# Minibinder variants against an AsnC/Lrp family regulator

A tyrosine stood out from the β-sheet of the target, a putative AsnC/Lrp family transcriptional regulator from Pseudomonadota, offering both a ring to pack against and a hydroxyl for hydrogen bonding. A helical minibinder of 65 residues was modelled across this sheet. All structures and binding effects described here were computed, and none was measured.

Target sequence: MAMDEKNAKILRLLQDNARLPIKTIAGSVGLARSSVRERIARMETDGTIRGYKATVMEGSSGADAFRAFLIIRLAKTPARDTVDRIAVLPAVRRCYSIGGEIDVIAEIEAETTRALNSVRDEIASMPHVADLTTAIVLADEKPA

Starting binder: SSEEEERTRAAARVLAEALAKTFKSPEAFERFIENFERNGRMDEPFARFLYEAMLRVLRRMRAAQ

Backbone model:
């Protein structure tokens, strides 16, 4: 345990509604407003709070995440542990466990191509992953 | 009918094309498609779109013989 109980409460409140006034947060956690401001600033500076995002309808901003399908063969089946590890990765939107010539199909999504490649490489290095083919989904092939 | 549905169909087409390239023959791809159908996800829209797209690719492969 390394996290202050008050900081943990502040984080939960911000995760639910990042637009809460400092006054409201302070009342909820039992601290002075200045103390809440300082704690939030420190958490922003030290990376505990990585940033803030709006939840929007897909396509509202005109920006799309980078997406790819990974077509995966496993050297050993069943490999339920490996399949489960792939399926729980935050970047994996869909995961099909299949048999035959192809064992797993995973759809991955990331904010940058660097992050996409990192996820692909992490999966490629997992136990029993014998072959991995990437199919990039190109955005906006149709006129707007 | 929606933009979301069209994007989902487009992704399924991309995947179907990529899958087909990993097989040595139309017959091998056909067996994979049959196995995919039997695994029981056809009530999911993406799975149905993928299945339909794979069949379309298979028909194209056969016509190119």
């Amino acid at each position: 345990m390394a996290m202050d109980e008050k900081n943990a409460k502040i984080l939960r409140l911000l995760q639910d509604n990042a637009r809460l006034p400092i006054k409201t947060i302070a009342g909820s956690v039992g601290l002075a407003r200045s103390s809440v401001r300082e704690r939030i600033a420190r958490m922003e500076t030290d990376g505990t709070i990585r940033g803030y995002k709006a939840t929007v309808m897909e396509g509202s901003s005109g920006a799309d995440a980078f997406r790819a399908f990974l077509i995966i063969r496993l050297a050993k089946t069943p490999a339920r542990d490996t399949v489960d590890r792939i399926a729980v990765l935050p970047a994996v939107r869909r995961c099909y466990s299949i048999g035959g010539e192809i064992d797993v199909i995973a759809e991955i999504e990331a904010e940058t191509t660097r992050a996409l490649n990192s996820v692909r490489d992490e999966i490629a290095s997992m136990p029993h992953v014998a072959d991995l083919t990437t199919a990039i989904v190109l955005a906006d092939e149709k006129p707007a | 009918s929606s933009e979301e549905e069209e994007r989902t169909r487009a992704a399924a087409r991309v995947l179907a094309e990529a899958l087909a390239k990993t097989f040595k023959s139309p017959e091998a791809f056909e067996r994979f498609i049959e196995n995919f159908e039997r695994n029981g996800r056809m009530d999911e829209p993406f799975a149905r779109f993928l299945y339909e797209a794979m069949l379309r690719v298979l028909r194209r492969m056969r016509a190119a013989q």

The tyrosine, target Y96, shared the sheet with a hydrophobic patch of F69, I71 and I105, next to a loop running from I98 to I102. Each candidate was made from, and compared with, the parent sequence, meaning the best design up to that point.

## 1. L15W

Binder L15, in helix 1, rested on target F69, I71 and I105. Its replacement by tryptophan likely disfavored complex formation strongly and was dropped. No reliable pose emerged, but the indole was plausibly too bulky for a space that accommodated leucine.

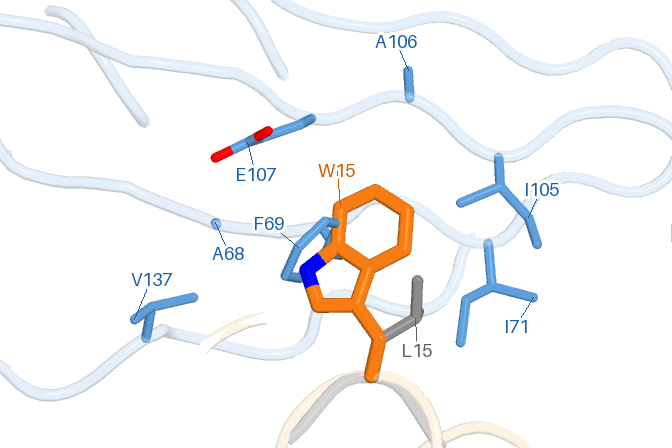
L15W laid onto the parent pose, with the old side chain gray, the new one orange and target residues, including F69, I71 and I105, blue. Here and below, any dashes link polar atoms that lie close in one sampled model; the text counts only contacts that most of the models share.

## 2. L19M

One turn along, binder L19 touched target I71 and I105. The L19M variant's affinity was estimated to be lower than that of the parent sequence, which was retained. Its placement on the target was uncertain. Methionine is also hydrophobic, but its flexible, unbranched chain may have fitted the isoleucines less well.

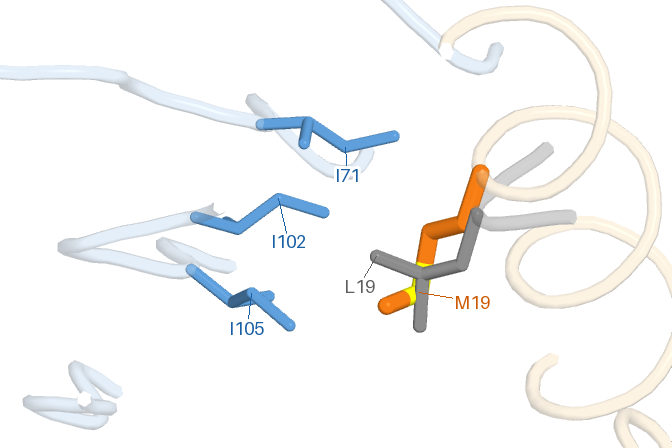
L19M with target I71, I102 and I105.

## 3. F46L

Binder F46, in helix 3, lay against target F69, R94 and Y96. According to the structural model, F46L decreased binding, so it was set aside. The new contacts could not be assigned. Leucine probably covered less of this largely aromatic surface than a flat ring did.

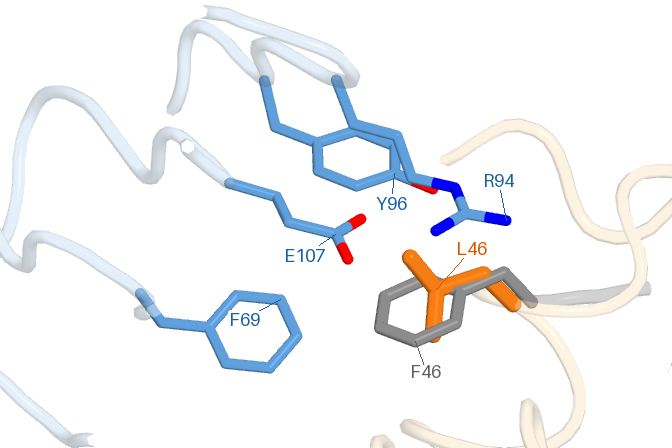
F46L laid onto the parent pose, with target F69, R94, Y96 and E107.

## 4. R41K

Binder R41, in a loop, only grazed target Y96. With R41K, predicted binding held steady, and the parent sequence stayed in place. The lysine made no persistent target contact, suggesting that the choice between these basic side chains mattered little at the rim.

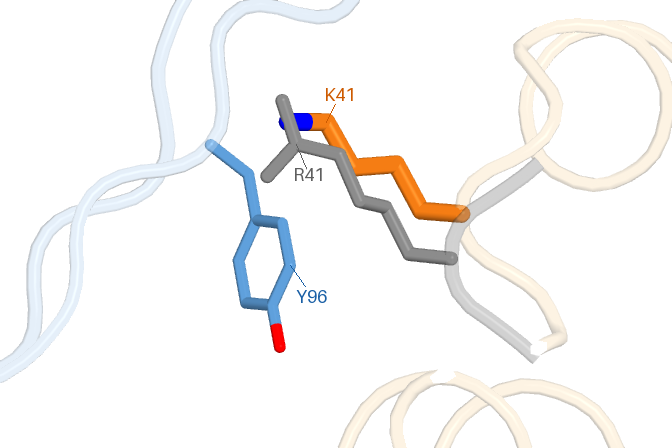
R41K with target Y96.

## 5. F46Y

F46Y added a hydroxyl to the binder ring that contacted target F69, R94 and Y96. The replacement was predicted to disfavor complex formation strongly and was rejected. It gave no dependable pose. The hydroxyl may have been crowded, or buried without a partner. Together with F46L, this suggested a preference for a wholly nonpolar ring.

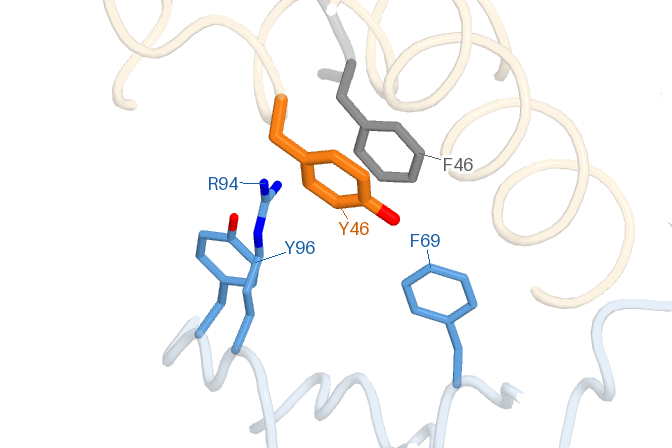
F46Y with target F69, R94 and Y96.

## 6. L19F

L19F put an aromatic ring where the binder's leucine met target I71 and I105. Affinity was estimated to be below that of the parent sequence, and leucine stayed. The binding geometry was unresolved. Since methionine had also lost ground, shape appeared to matter here beyond hydrophobicity alone.

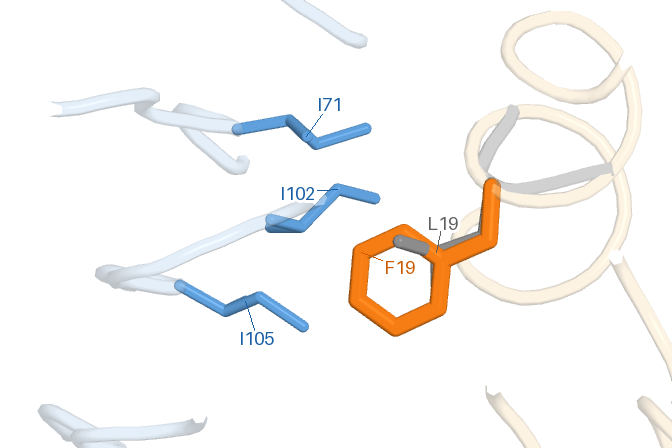
L19F laid onto the parent pose, with target I71, I102 and I105.

## 7. T8D

Binder T8, in helix 1, had no lasting contact with the target. According to the structural model, T8D greatly increased binding, and this candidate became the parent sequence. The aspartate formed salt bridges with target R67 and R94. The gain probably came from placing a negative charge within reach of these arginines, which neutral threonine had not engaged.

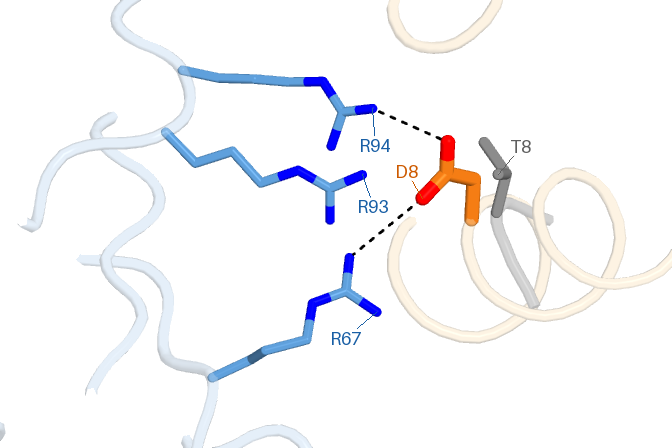
T8D with target R67, R93 and R94.

## 8. L15Y and R41V

This candidate combined L15Y and R41V. In the parent sequence, binder L15 touched target F69, I71 and I105, while binder R41 now leaned on target Y96. Predicted binding deteriorated sharply, and neither replacement was kept. No trustworthy pose was obtained. A large ring at position 15 was the likelier cause, given L15W, but the effect of R41V could not be separated.

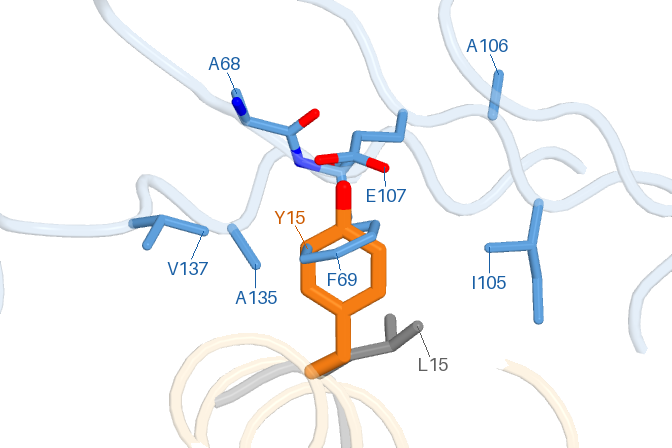
L15Y laid onto the parent pose, with target residues including F69, I105 and V137.

## 9. F23K

Binder F23, in helix 1, lay against E101 and I102 of the target loop. F23K likely disfavored complex formation by a wide margin and was discarded. Although lysine could in principle pair with E101, no convincing pose appeared. A long, charged side chain may have been poorly suited to the nonpolar surface of I102.

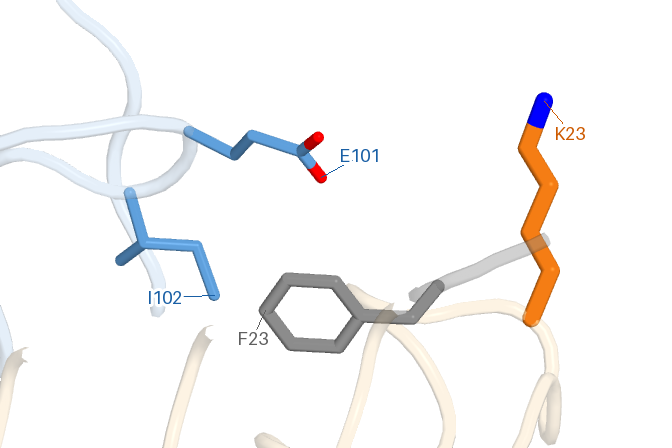
F23K laid onto the parent pose, with target E101 and I102.

## 10. F32I

Binder F32, in helix 2, covered target I98 and I102. The F32I variant's affinity was estimated to be close to that of the parent sequence, and it was not carried forward. The isoleucine touched target E101 and I102. Elsewhere, binder R31 gained a salt bridge to target E101, binder F36 reached target Y96, and binder N39 hydrogen-bonded to the backbone of target I98. These adjustments may have offset the loss of the ring.

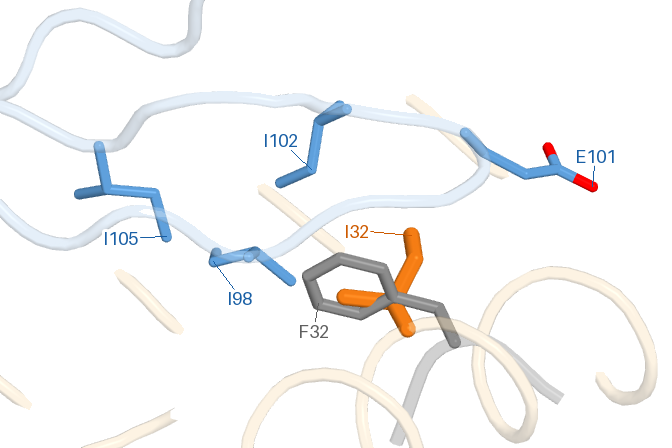
F32I with target I98, E101, I102 and I105.

## 11. L15Y and A18I

Here L15Y was paired with A18I. Binder L15 sat on target F69, I71 and I105, and its helix neighbor A18 lightly brushed target I71 and A135. According to the structural model, the pair greatly decreased binding, so both were dropped. The complex could not be placed reliably. A18I was never tested alone, but every candidate with a large aromatic at position 15 had fared badly, consistent with crowding there.

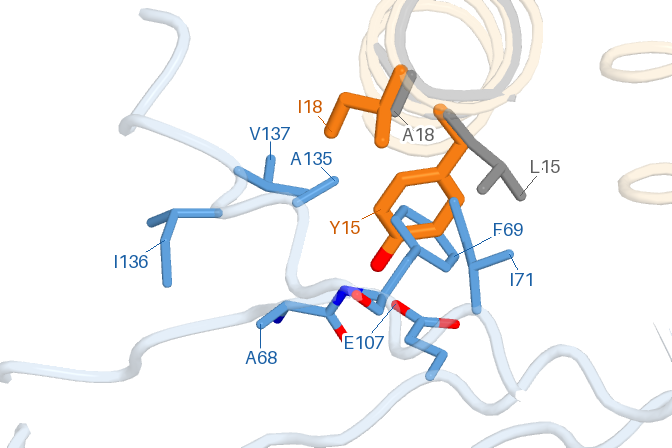
L15Y and A18I laid onto the parent pose, with target residues including F69, I71, A135 and V137.

## 12. A11Y

Binder A11, in helix 1, nestled against target F69 and V137. With A11Y, predicted binding deteriorated, and alanine was retained. The tyrosine kept those neighbors and also packed against and hydrogen-bonded to target R67. However, binder D8 lost its salt bridge to R67, binder N35 its hydrogen bond to the target G99 backbone, and binder A47 its contact with target Y96. The larger side chain seemed to displace more than it contributed.

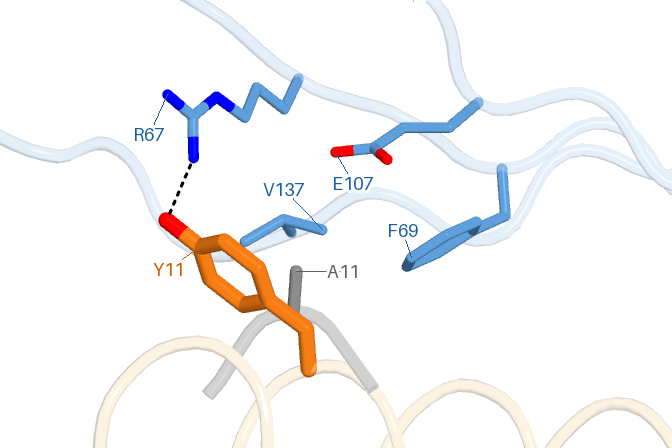
A11Y with target R67, F69, E107 and V137.

## 13. T22E

Binder T22, in helix 1, made only glancing contact with target I102. T22E likely favored complex formation and joined T8D in the parent sequence. The glutamate lay against target I71 and I102 and formed a salt bridge with R73, while binder N39 gained a hydrogen bond to the target I98 backbone. Glutamate's length probably let it cover nonpolar surface while delivering its charge to the arginine.

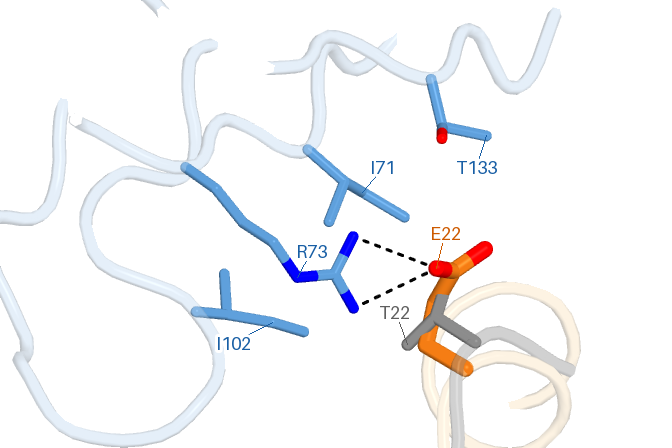
T22E with target I71, R73, I102 and T133.

## 14. F23T and G40V

F23T and G40V were introduced together. Binder F23 had rested on target E101 and I102, whereas G40, in the binder's loop, had no stable target contact. Affinity was estimated to be higher than that of the parent sequence, and both replacements were carried forward.

T23 only skimmed target E101 and I102, while V40 settled on target Y96, which binder R41 no longer packed against. Binder E22 exchanged its contact with target I102 for packing and a hydrogen bond with T133, and binder E44 gained a salt bridge to target R94. Neither replacement could be credited alone. A ring at position 23 was dispensable in this setting, so the F23K result may have reflected lysine's charge or length.

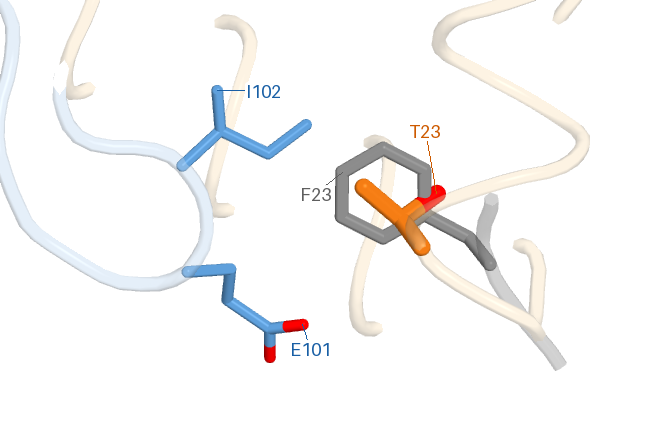
F23T with target E101 and I102.

## 15. L50M

Binder L50, in helix 3, scarcely reached target Y96. According to the structural model, L50M greatly decreased binding, and it was rejected. The methionine had no consistent target contact, and binder F36 lost its packing on Y96. These small changes did not explain so large an effect, although leucine may have helped hold the binder's helices in position.

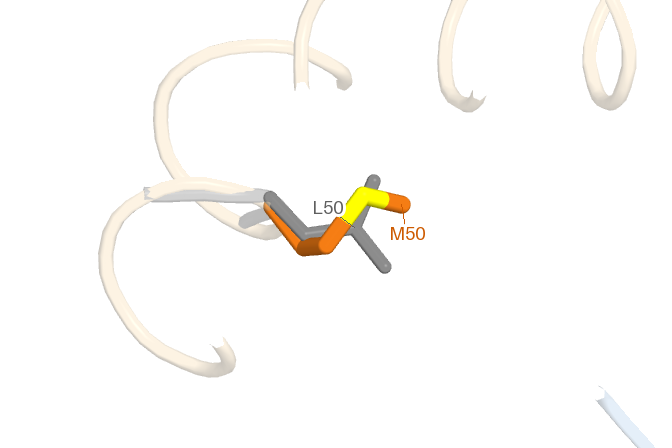
L50M, with the parent binder laid onto the new pose.

## 16. V40Y

V40Y enlarged the binder loop residue that sat on target Y96. Predicted binding deteriorated relative to the parent sequence, so valine remained. The tyrosine contacted target Y96 and S97 and hydrogen-bonded to the S97 backbone, and binder F32 reached target I105. Meanwhile, binder N39 lost its hydrogen bond to target I98, and binder E44 its salt bridge to target R94. As with A11Y, making room for a ring apparently cost more than its contacts returned.

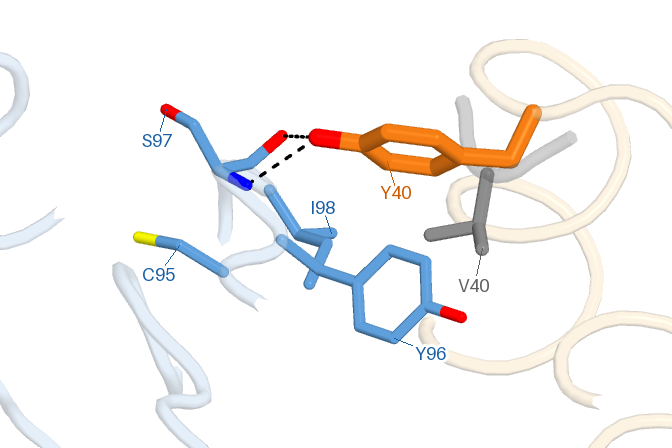
V40Y with target C95, Y96, S97 and I98.

## 17. E44Y

Binder E44, in the loop before helix 3, formed a salt bridge with target R94 and a hydrogen bond with Y96. E44Y was predicted to disfavor complex formation strongly and was not kept. The tyrosine found no lasting partner on the target. Binder E4 also lost its salt bridge to target R93, and binder F36 its contact with target Y96. The carboxylate had probably anchored the loop and helped seat the rest of the binder.

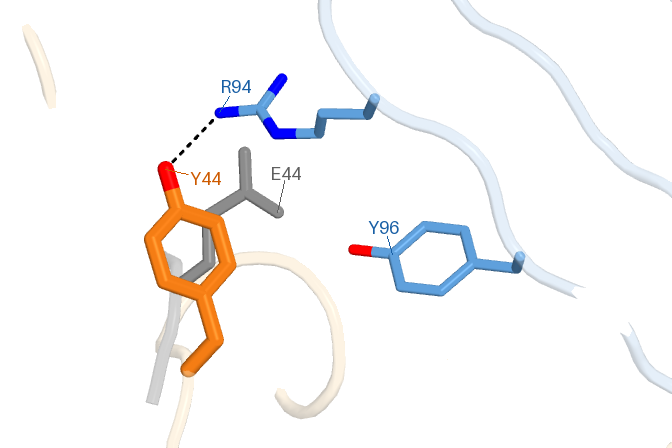
E44Y with target R94 and Y96.

## The final design and the target's preferences

The best design carried T8D, T22E, F23T and G40V. Its predicted binding was far better than that of the starting binder, and its interface was modelled with confidence.

Final binder: SSEEEERDRAAARVLAEALAKETKSPEAFERFIENFERNVRMDEPFARFLYEAMLRVLRRMRAAQ

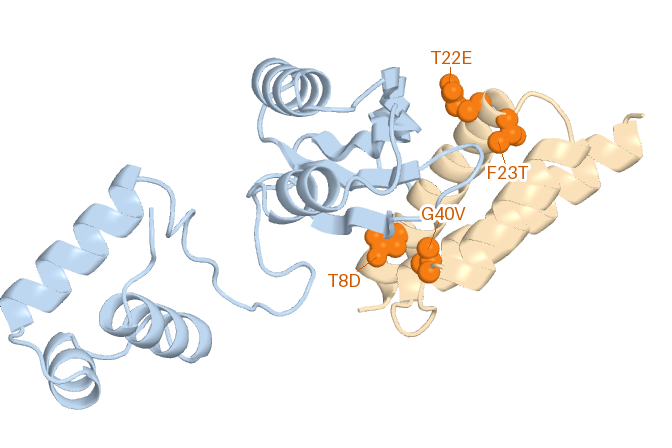
The whole final complex, with the target pale blue, the binder pale orange and the side chains that differ from the start as orange spheres.

The predictions favored a closely fitted hydrophobic center. On the binder, this meant a small A11 against target F69 and V137, leucines at 15 and 19 over the patch of target F69, I71 and I105, and phenylalanine at 46 against target F69, R94 and Y96. Binder F32 and F36 covered the target loop around I98, with isoleucine tolerated at 32.

Around that center, they favored acidic side chains facing the target's arginines: binder D8 with R67 and R94, E22 with R73, and E44 with R94 as well as Y96. Binder E4 also paired with target R93, and binder R31 with target E101, though neither position was varied. Threonine at 23 and valine at 40 were favored as a pair, and leucine was preferred to methionine at 50 despite little direct contact.

The changes to avoid in the binder, according to the predictions, were large rings at 11, 15, 19 and 40, methionine at 19, lysine at 23, leucine or tyrosine at 46, and tyrosine in place of the acid at 44. Added bulk was disfavored even when it made new contacts, in the cases where existing salt bridges and backbone hydrogen bonds were lost along the way.